Side-chain substitutions in a nanobody against a cyanobacterial PIN domain protein

The starting design was a nanobody (VHH) modelled against a PIN domain-containing protein from Cyanobacteriota, with all three of its CDR loops touching the target.

Target sequence: MDFFSKPYLIYADICCLNRPLDDLQQPRIKLEAEAMIFILEQCQQQKWTLVNSDSIEFEISRNSDSFKKEQLKTILSIATRYLDTNDRIETLASNLIEQGFKLNDAFHLAFSQIYHLDVFLTTDDRLLKKAKKFPNFITIKVENPVIWLMNILQEETDEAN

Starting nanobody: EVQLQASGGGLVQAGGSLRLSCAASGRTSSVYVMAWFRQAPGKEREFVTAIMLSLGLTSYTDSVKGRFTISRDNAKNTVYLEMNSLKPEDTAVYYCATSYNNYGLLRGDIDSYDYWGQGTQVTVSS

Predicted structure:
């Protein structure tokens, strides 16, 4: 079905990218993994765009689990765009860190926002809640992959009708 | 329940190649990862390789990297193991395996696999 999917630009944090590799006994983790697999399939088919970045690569390089690093590299080979850091990203990330965001989250948000991506996907409920408290700093859509996927599929269905 | 049929084993000289097949039948919904294990005489069954059927993500044990390639044909519910540059130490009974609802099977933890096919013998002569 090649029907009218928008070419979404998607930034996913390491927690999201890891979901397909997790133990799926918990129903929430299973749903998040299934959502991420669907999203990654769309990116693999080049209907949507997964991005990689300096901060994603840095976070992966610090991981001591060699199996996870290998699989994350394979998942990120799906990405067709690579985002380099710049002064605007560093400035926004510094402001977010001052507001109490973790270093890695602040850079992920800054990359997503400065490069005007369609969504930053995360499974971290604390980050999801915190991002909503700073609408003046954070204009990028920050969503759980299950929620985001459901919303865009409903939106596409409404537009087709 | 899912049923797995492994085939394609045989006798081959060192340096040769073989292709194994594992066909899945019965209830195949929610089979997300399929794997190959092997068991040499007098040894424990060990992980060889696995593939995630949707994204094609793979994992390999170190001793087969660069020599073995796992692939899938989702239309036929079948995975394949292409074995090249075979060595006498590859001699074993090869088993395919899976579990339902478990993408984590890519890690190759034998205790996570619930469903096993009958083995197919691979013998590599020197």
């Amino acid at each position: 079905m090649d029907f009218f999917s928008k070419p979404y630009l998607i930034y996913a944090d390491i927690c999201c990218l890891n979901r397909p590799l997790d133990d799926l006994q918990q129903p929430r983790i299973k749903l998040e993994a299934e959502a991420m697999i669907f999203i990654l399939e769309q990116c693999q088919q080049q209907k949507w765009t997964l991005v990689n970045s300096d901060s994603i690569e840095f976070e992966i390089s610090r991981n001591s689990d060699s199996f996870k690093k290998e699989q994350l590299k394979t998942i990120l080979s799906i990405a067709t765009r690579y985002l380099d850091t710049n002064d605007r990203i560093e400035t926004l990330a510094s402001n977010l860190i001052e507001q109490g965001f973790k270093l890695n989250d602040a850079f992920h948000l800054a990359f997503s926002q400065i490069y005007h991506l369609d969504v930053f996907l995360t499974t971290d409920d604390r980050l999801l809640k915190k991002a909503k408290k700073f609408p003046n700093f954070i204009t990028i859509k920050v969503e759980n992959p299950v929620i985001w996927l459901m919303n865009i599929l409903q939106e596409e269905t409404d537009e087709a009708n | 329940e899912v049923q797995l049929q492994a085939s394609g084993g045989g006798l081959v000289q060192a340096g040769g190649s073989l292709r194994l097949s594992c066909a899945a039948s019965g209830r195949t919904s929610s089979v997300y990862v399929m794997a190959w294990f092997r068991q040499a005489p007098g040894k424990e069954r060990e992980f060889v390789t696995a593939i995630m059927l949707s994204l094609g993500l793979t994992s390999y044990t170190d001793s087969v990297k660069g020599r073995f390639t796992i692939s899938r044909d989702n239309a036929k519910n079948t995975v394949y193991l292409e074995m090249n540059s075979l060595k006498p130490e590859d001699t074993a009974v090869y088993y395919c395996a899976t579990s339902y609802n478990n993408y984590g099977l890519l890690r190759g933890d034998i205790d996570s696999y619930d469903y096993w096919g009958q083995g197919t013998q691979v013998t590599v002569s020197s």

Residues are numbered sequentially along each chain, without an antibody numbering scheme. In CDR2, Leu55 lay against the target's helical residues Ile37, Leu40 and Glu41, and Leu57 against Thr74 and Ile75. Backbone hydrogen bonds tied Leu55 to target Gln44 and Thr58 to target Gln71. In CDR3, Asn101 hydrogen-bonded to target Lys30, Tyr103 covered target Leu24 and Ile37, and Arg107 formed a salt bridge with target Asp65. Tyr32 of CDR1 hydrogen-bonded to target Glu34, and framework Lys65 paired with target Glu70.

All structures and binding effects here were computed rather than measured, and may be mistaken. Each candidate was compared with the working design, meaning the best one so far.

1. R107H, in CDR3, ranked far lower than the starting design. The arginine had paired with target Asp65 and leaned on Phe67, despite the like charge of target Lys68 nearby. With histidine, no reliable binding pose emerged. Being shorter and mostly neutral, histidine probably could not sustain the salt bridge.

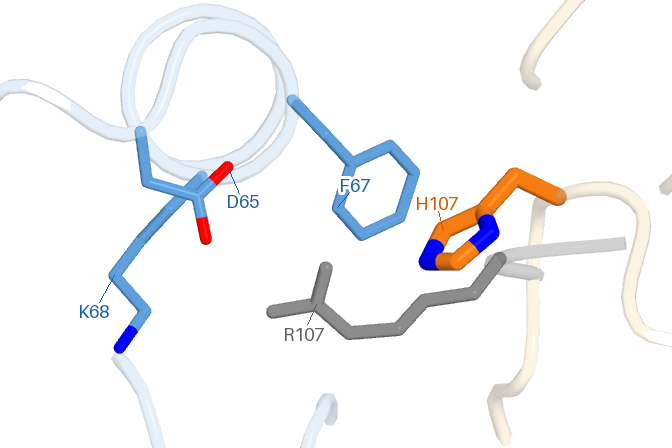
R107H is overlaid on the earlier pose near target Asp65, Phe67 and Lys68, with the old side chain gray, the new one orange and target residues blue. The close-ups each come from a single predicted structure, whose polar contacts are dashed; the text goes by what most predictions agree on, which may be fewer bonds.

2. T58R, in CDR2, was predicted to destabilize the complex severely. The nanobody could no longer be placed with confidence. Thr58 had bonded to target Gln71 through its backbone, which arginine also has, so the difficulty may have been fitting a long, charged side chain here.

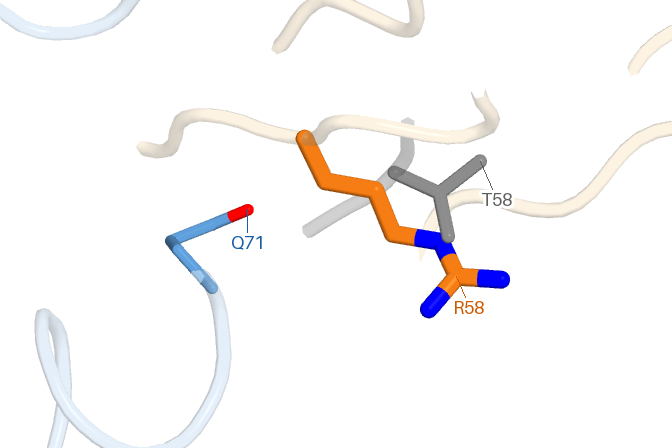
T58R is shown beside target Gln71.

3. S54A, Y103Q and L106R together scored above the starting design, and this candidate became the working design. In a shifted pose, Ala54 of CDR2 rested on target Ile37, which serine had only grazed. In CDR3, Gln103 traded the tyrosine's hydrophobic contacts for hydrogen bonds to the backbone of target Leu21 and Asp22, and also touched Asp23. Leu106 had scarcely reached the target, whereas Arg106 formed a salt bridge with its Asp65 and lay against Phe67.

Elsewhere, Arg107 left target Phe67, Leu55 moved from target Ile37 and Glu41 to Pro20, Tyr32 reached target Leu24, and Asn102 bonded to the backbone of target Pro20. The new polar pairings plausibly helped, but the gain could not be assigned to any one substitution.

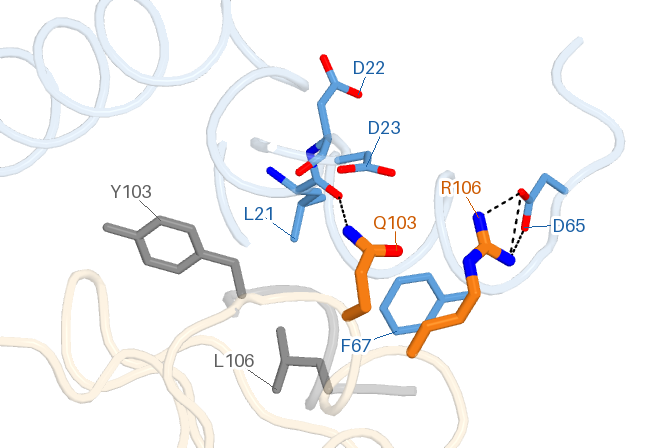
Y103Q and L106R are shown with target Leu21, Asp22, Asp23, Asp65 and Phe67, the old binder overlaid on the new pose.

4. T58L, N102V and R106M made a candidate that was far inferior by the score. It had no dependable pose. Valine lacked the amide of Asn102, which had hydrogen-bonded to the backbone of target Pro20 and Asp22, and methionine lacked the charge to pair with target Asp65. Either loss, or a disturbance of the bond between Thr58 and target Gln71, could have been responsible.

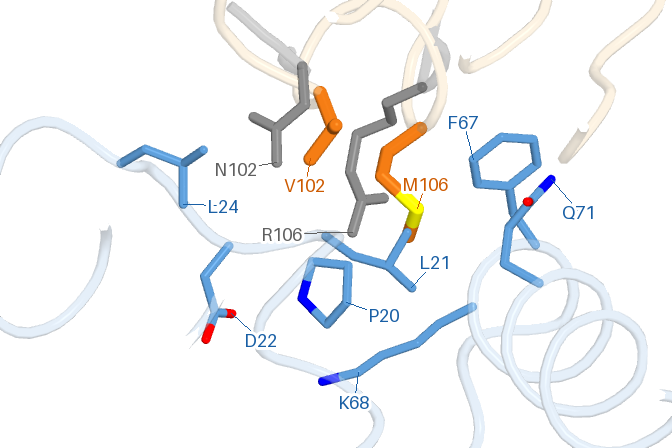
N102V and R106M appear among target residues including Pro20, Asp22, Leu24 and Phe67.

5. D109T, in CDR3, was predicted to be helpful and was carried forward. Neither aspartate nor threonine made lasting contact with the target, so the contacts did not explain the gain. Removing a negative charge may have suited this acidic target at longer range.

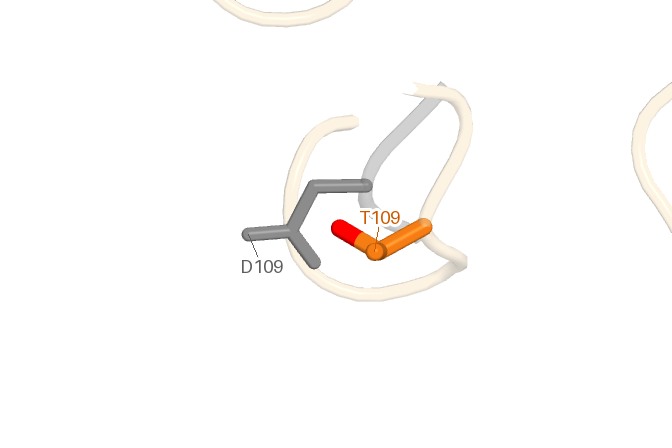
D109T is shown with no target residue near enough to draw.

6. Y32F, L57Y and L105I, one in each CDR, scored far below the working design. The model settled on no convincing pose. Tyr32, which at this stage bonded to the backbone of target Pro20 and touched Leu24, lost its hydroxyl. A larger ring replaced Leu57 against target Thr74 and Ile75, and a β-branched side chain replaced Leu105 against target Phe67. The three effects could not be separated.

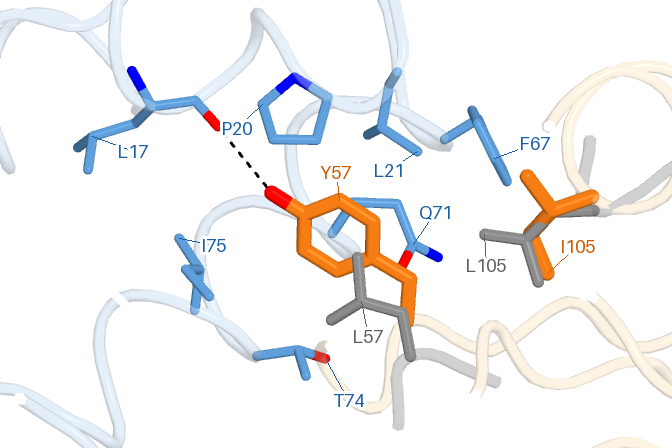
L57Y and L105I are drawn with target residues including Phe67, Gln71, Thr74 and Ile75.

7. G104A, in CDR3, was predicted to stabilize the complex greatly and joined the working design. Neither residue touched the target consistently. Next door, however, Gln103 regained the hydrogen bonds to the backbone of target Leu21 and Asp22 seen in candidate 3, while Asn102 gave up one to target Leu21. Alanine allows fewer backbone conformations than glycine, so it may have held the loop in a shape suited to binding.

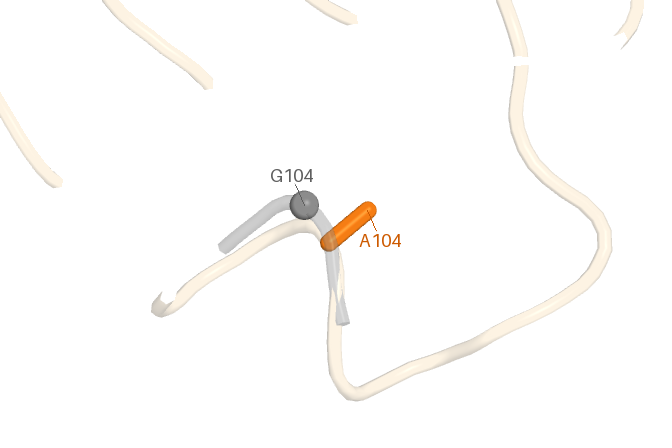
G104A is shown with no target residue within drawing range.

8. Y32L, L57I and S59D ranked far lower than the working design. Leu32 kept neither the tyrosine's contact with target Leu24 nor its hydrogen bond to target Glu34. In CDR2, Ile57 still met target Thr74 and Ile75 and added Gln71, while Asp59 pressed on target Phe67, which serine had only brushed. Thr58 lost its bond to target Gln71, and Asn102 its bond to target Asp22. The missing hydrogen bonds and a carboxylate beside a nonpolar ring were both plausible costs.

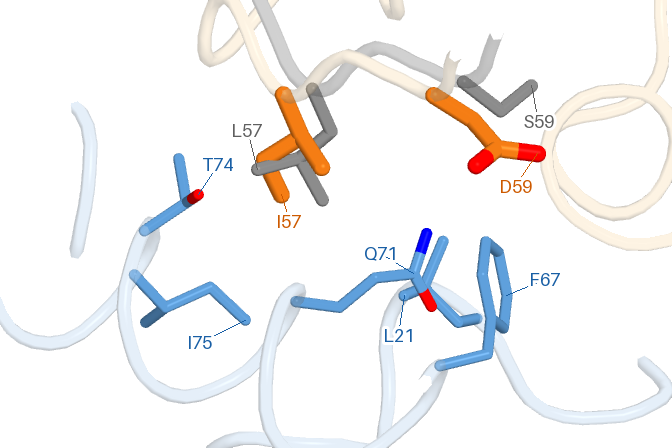
L57I and S59D appear with target Leu21, Phe67, Gln71, Thr74 and Ile75.

9. A54V, R106L and S112A were predicted to be very harmful in combination. Val54 kept target Ile37 and added Glu41, and position 112 of CDR3 had no stable contact before or after. Leu106 touched target Leu21 and Gln71 in place of Asp65 and Phe67, while Tyr32 lost its hold on target Leu24 and Glu34. The broken salt bridge was a likely contributor, though this candidate did not isolate it.

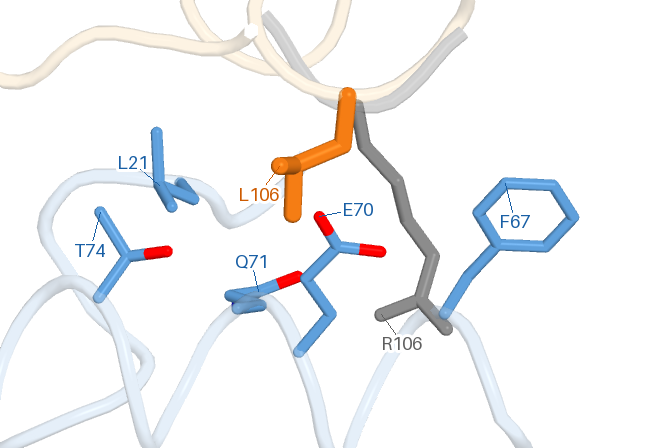
R106L is shown with target Leu21, Phe67, Glu70, Gln71 and Thr74, the old binder overlaid on the new pose.

10. L55Q, in CDR2, scored far below the working design. Leucine had sat against target Pro20 and Leu40, with a backbone bond to Gln44, and glutamine yielded no trustworthy pose. The two side chains are similar in size, which suggested that this hydrophobic patch could not repay the cost of stripping water from an amide.

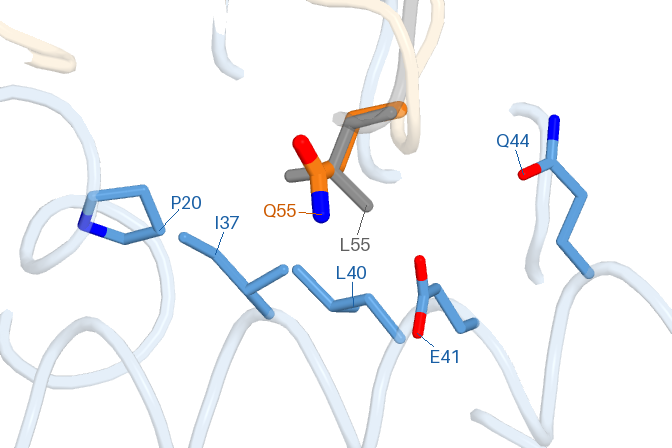
L55Q is drawn with target Pro20, Ile37, Leu40, Glu41 and Gln44.

11. Y32L, L55F and R106N were predicted to destabilize the complex strongly. No pose could be assigned with confidence. The substitutions removed the hydroxyl facing target Glu34, enlarged the side chain on target Pro20 and Leu40, and took away the charge opposite target Asp65. Any of these could have contributed.

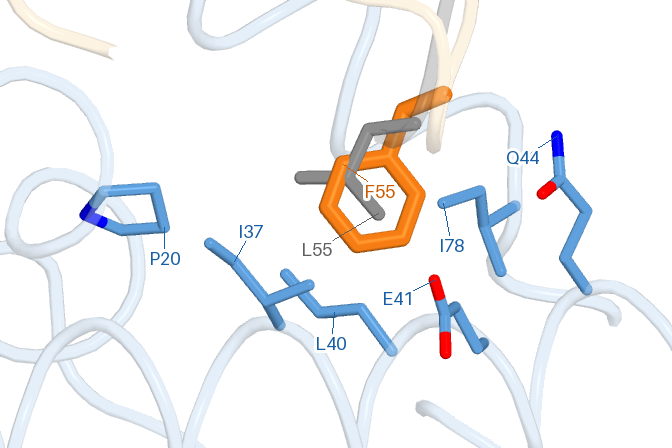
L55F appears among target residues including Pro20, Ile37, Leu40 and Ile78.

12. R106G was far inferior to the working design by the score. Glycine made no salt bridge with target Asp65 and only skimmed Phe67, and Tyr32 also lost its bond to target Glu34. As a single substitution, it pointed to the value of the arginine side chain, although added loop flexibility might also have mattered.

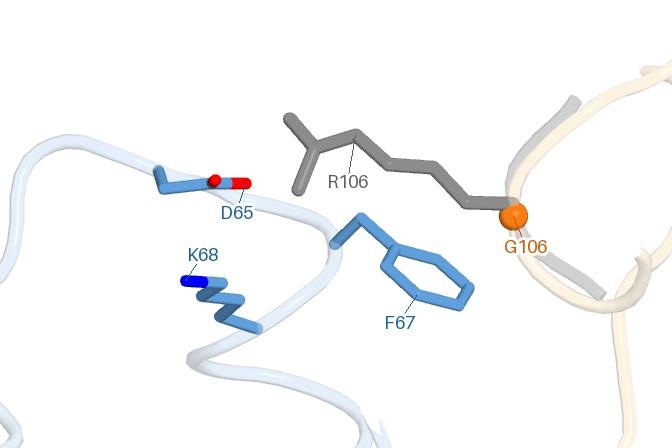
R106G is shown near target Asp65, Phe67 and Lys68.

13. R106L, on its own, ranked far lower. Leucine lay against target Phe67, Glu70 and Gln71, but the salt bridge was gone. Asn102 and Gln103 both lost their bonds to the backbone of target Asp22, and Leu105 left target Phe67. Taken with the glycine result, this implied that nonpolar contact could not replace the charge pair, which may also have positioned the rest of CDR3.

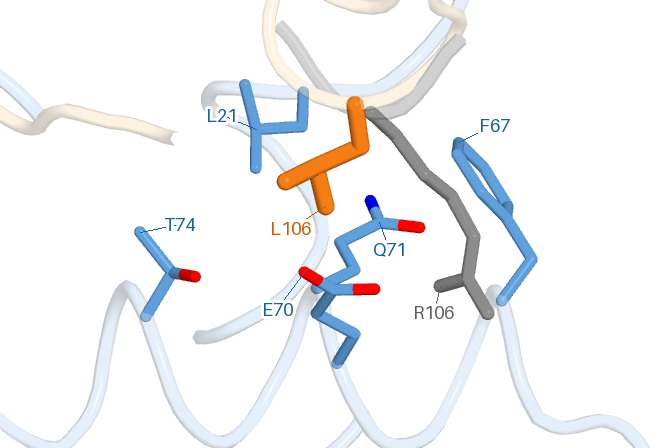
R106L is drawn with target residues including Phe67, Glu70 and Gln71, the old binder superimposed on the new pose.

14. N102Y, in CDR3, was predicted to be strongly harmful. Tyrosine kept the contact with target Leu24 and spread onto Pro20 and Ile37, but the asparagine's hydrogen bonds to the backbone of target Pro20 and Asp22 disappeared. Tyr32 also lost touch with target Leu24. The target loop appeared to prefer a compact polar partner to a broad ring.

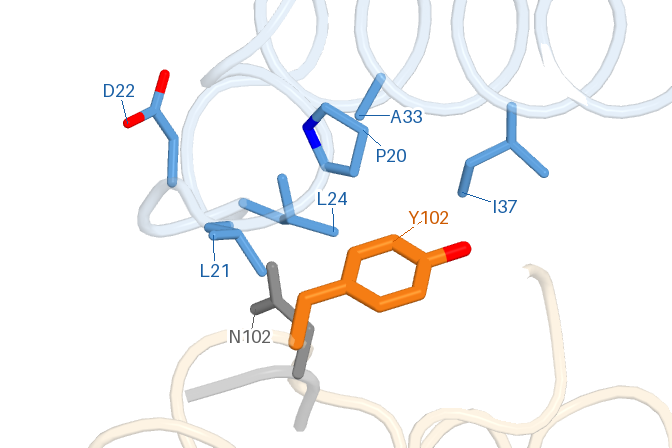
N102Y appears among target residues including Pro20, Asp22, Leu24 and Ile37.

15. L55F, on its own, scored far below the working design. Phenylalanine still covered target Pro20 and Leu40 and also reached Ile37, but the backbone hydrogen bond to target Gln44 was absent. The bulkier ring may have pushed CDR2 out of position. Considered alongside L55Q, this suggested that the site selected for shape as well as hydrophobicity.

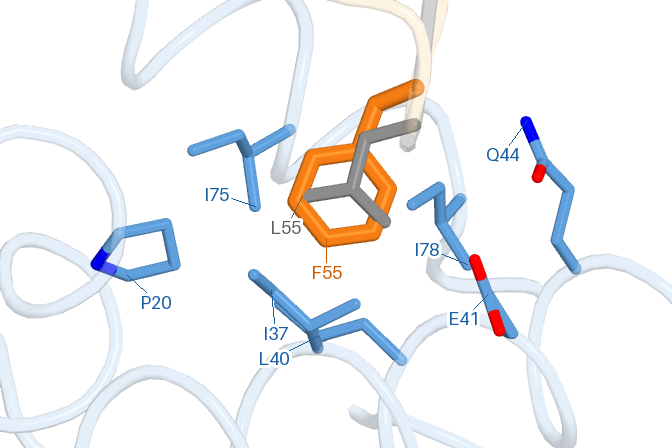
L55F is shown with target residues including Pro20, Ile37, Leu40 and Gln44.

The best design overall was candidate 7, which carried S54A, Y103Q, G104A, L106R and D109T. It ranked far higher than the starting design, and its interface was predicted with confidence.

Final nanobody: EVQLQASGGGLVQAGGSLRLSCAASGRTSSVYVMAWFRQAPGKEREFVTAIMLALGLTSYTDSVKGRFTISRDNAKNTVYLEMNSLKPEDTAVYYCATSYNNQALRRGTIDSYDYWGQGTQVTVSS

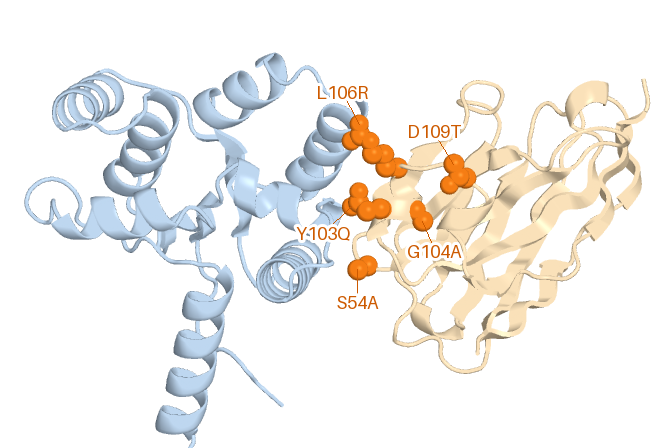
The whole final complex is shown with the target pale blue, the binder pale orange and the side chains that differ from the start as orange spheres.

The predictions favored a binder that met three parts of this target with different chemistry. Target Asp65 and Phe67 called for an arginine, at binder position 106 in the final pose, with Leu105 alongside. The backbone of target Pro20 to Asp22 was matched by the amides of Asn102 and Gln103. The target's helices took aliphatic side chains of modest size at binder positions 54, 55 and 57, supported by backbone bonds to target Gln44 and Gln71 and by the bond from Tyr32 to target Glu34. Of these positions, only 55, 102 and 106 had their preferences tested singly. Away from direct contact, the predictions preferred alanine to glycine at 104 and threonine to aspartate at 109.

They disfavored removing the arginine opposite target Asp65, placing a polar or aromatic side chain at binder position 55, placing arginine at 58, and trading the hydrogen bonds of Asn102 for additional nonpolar contact.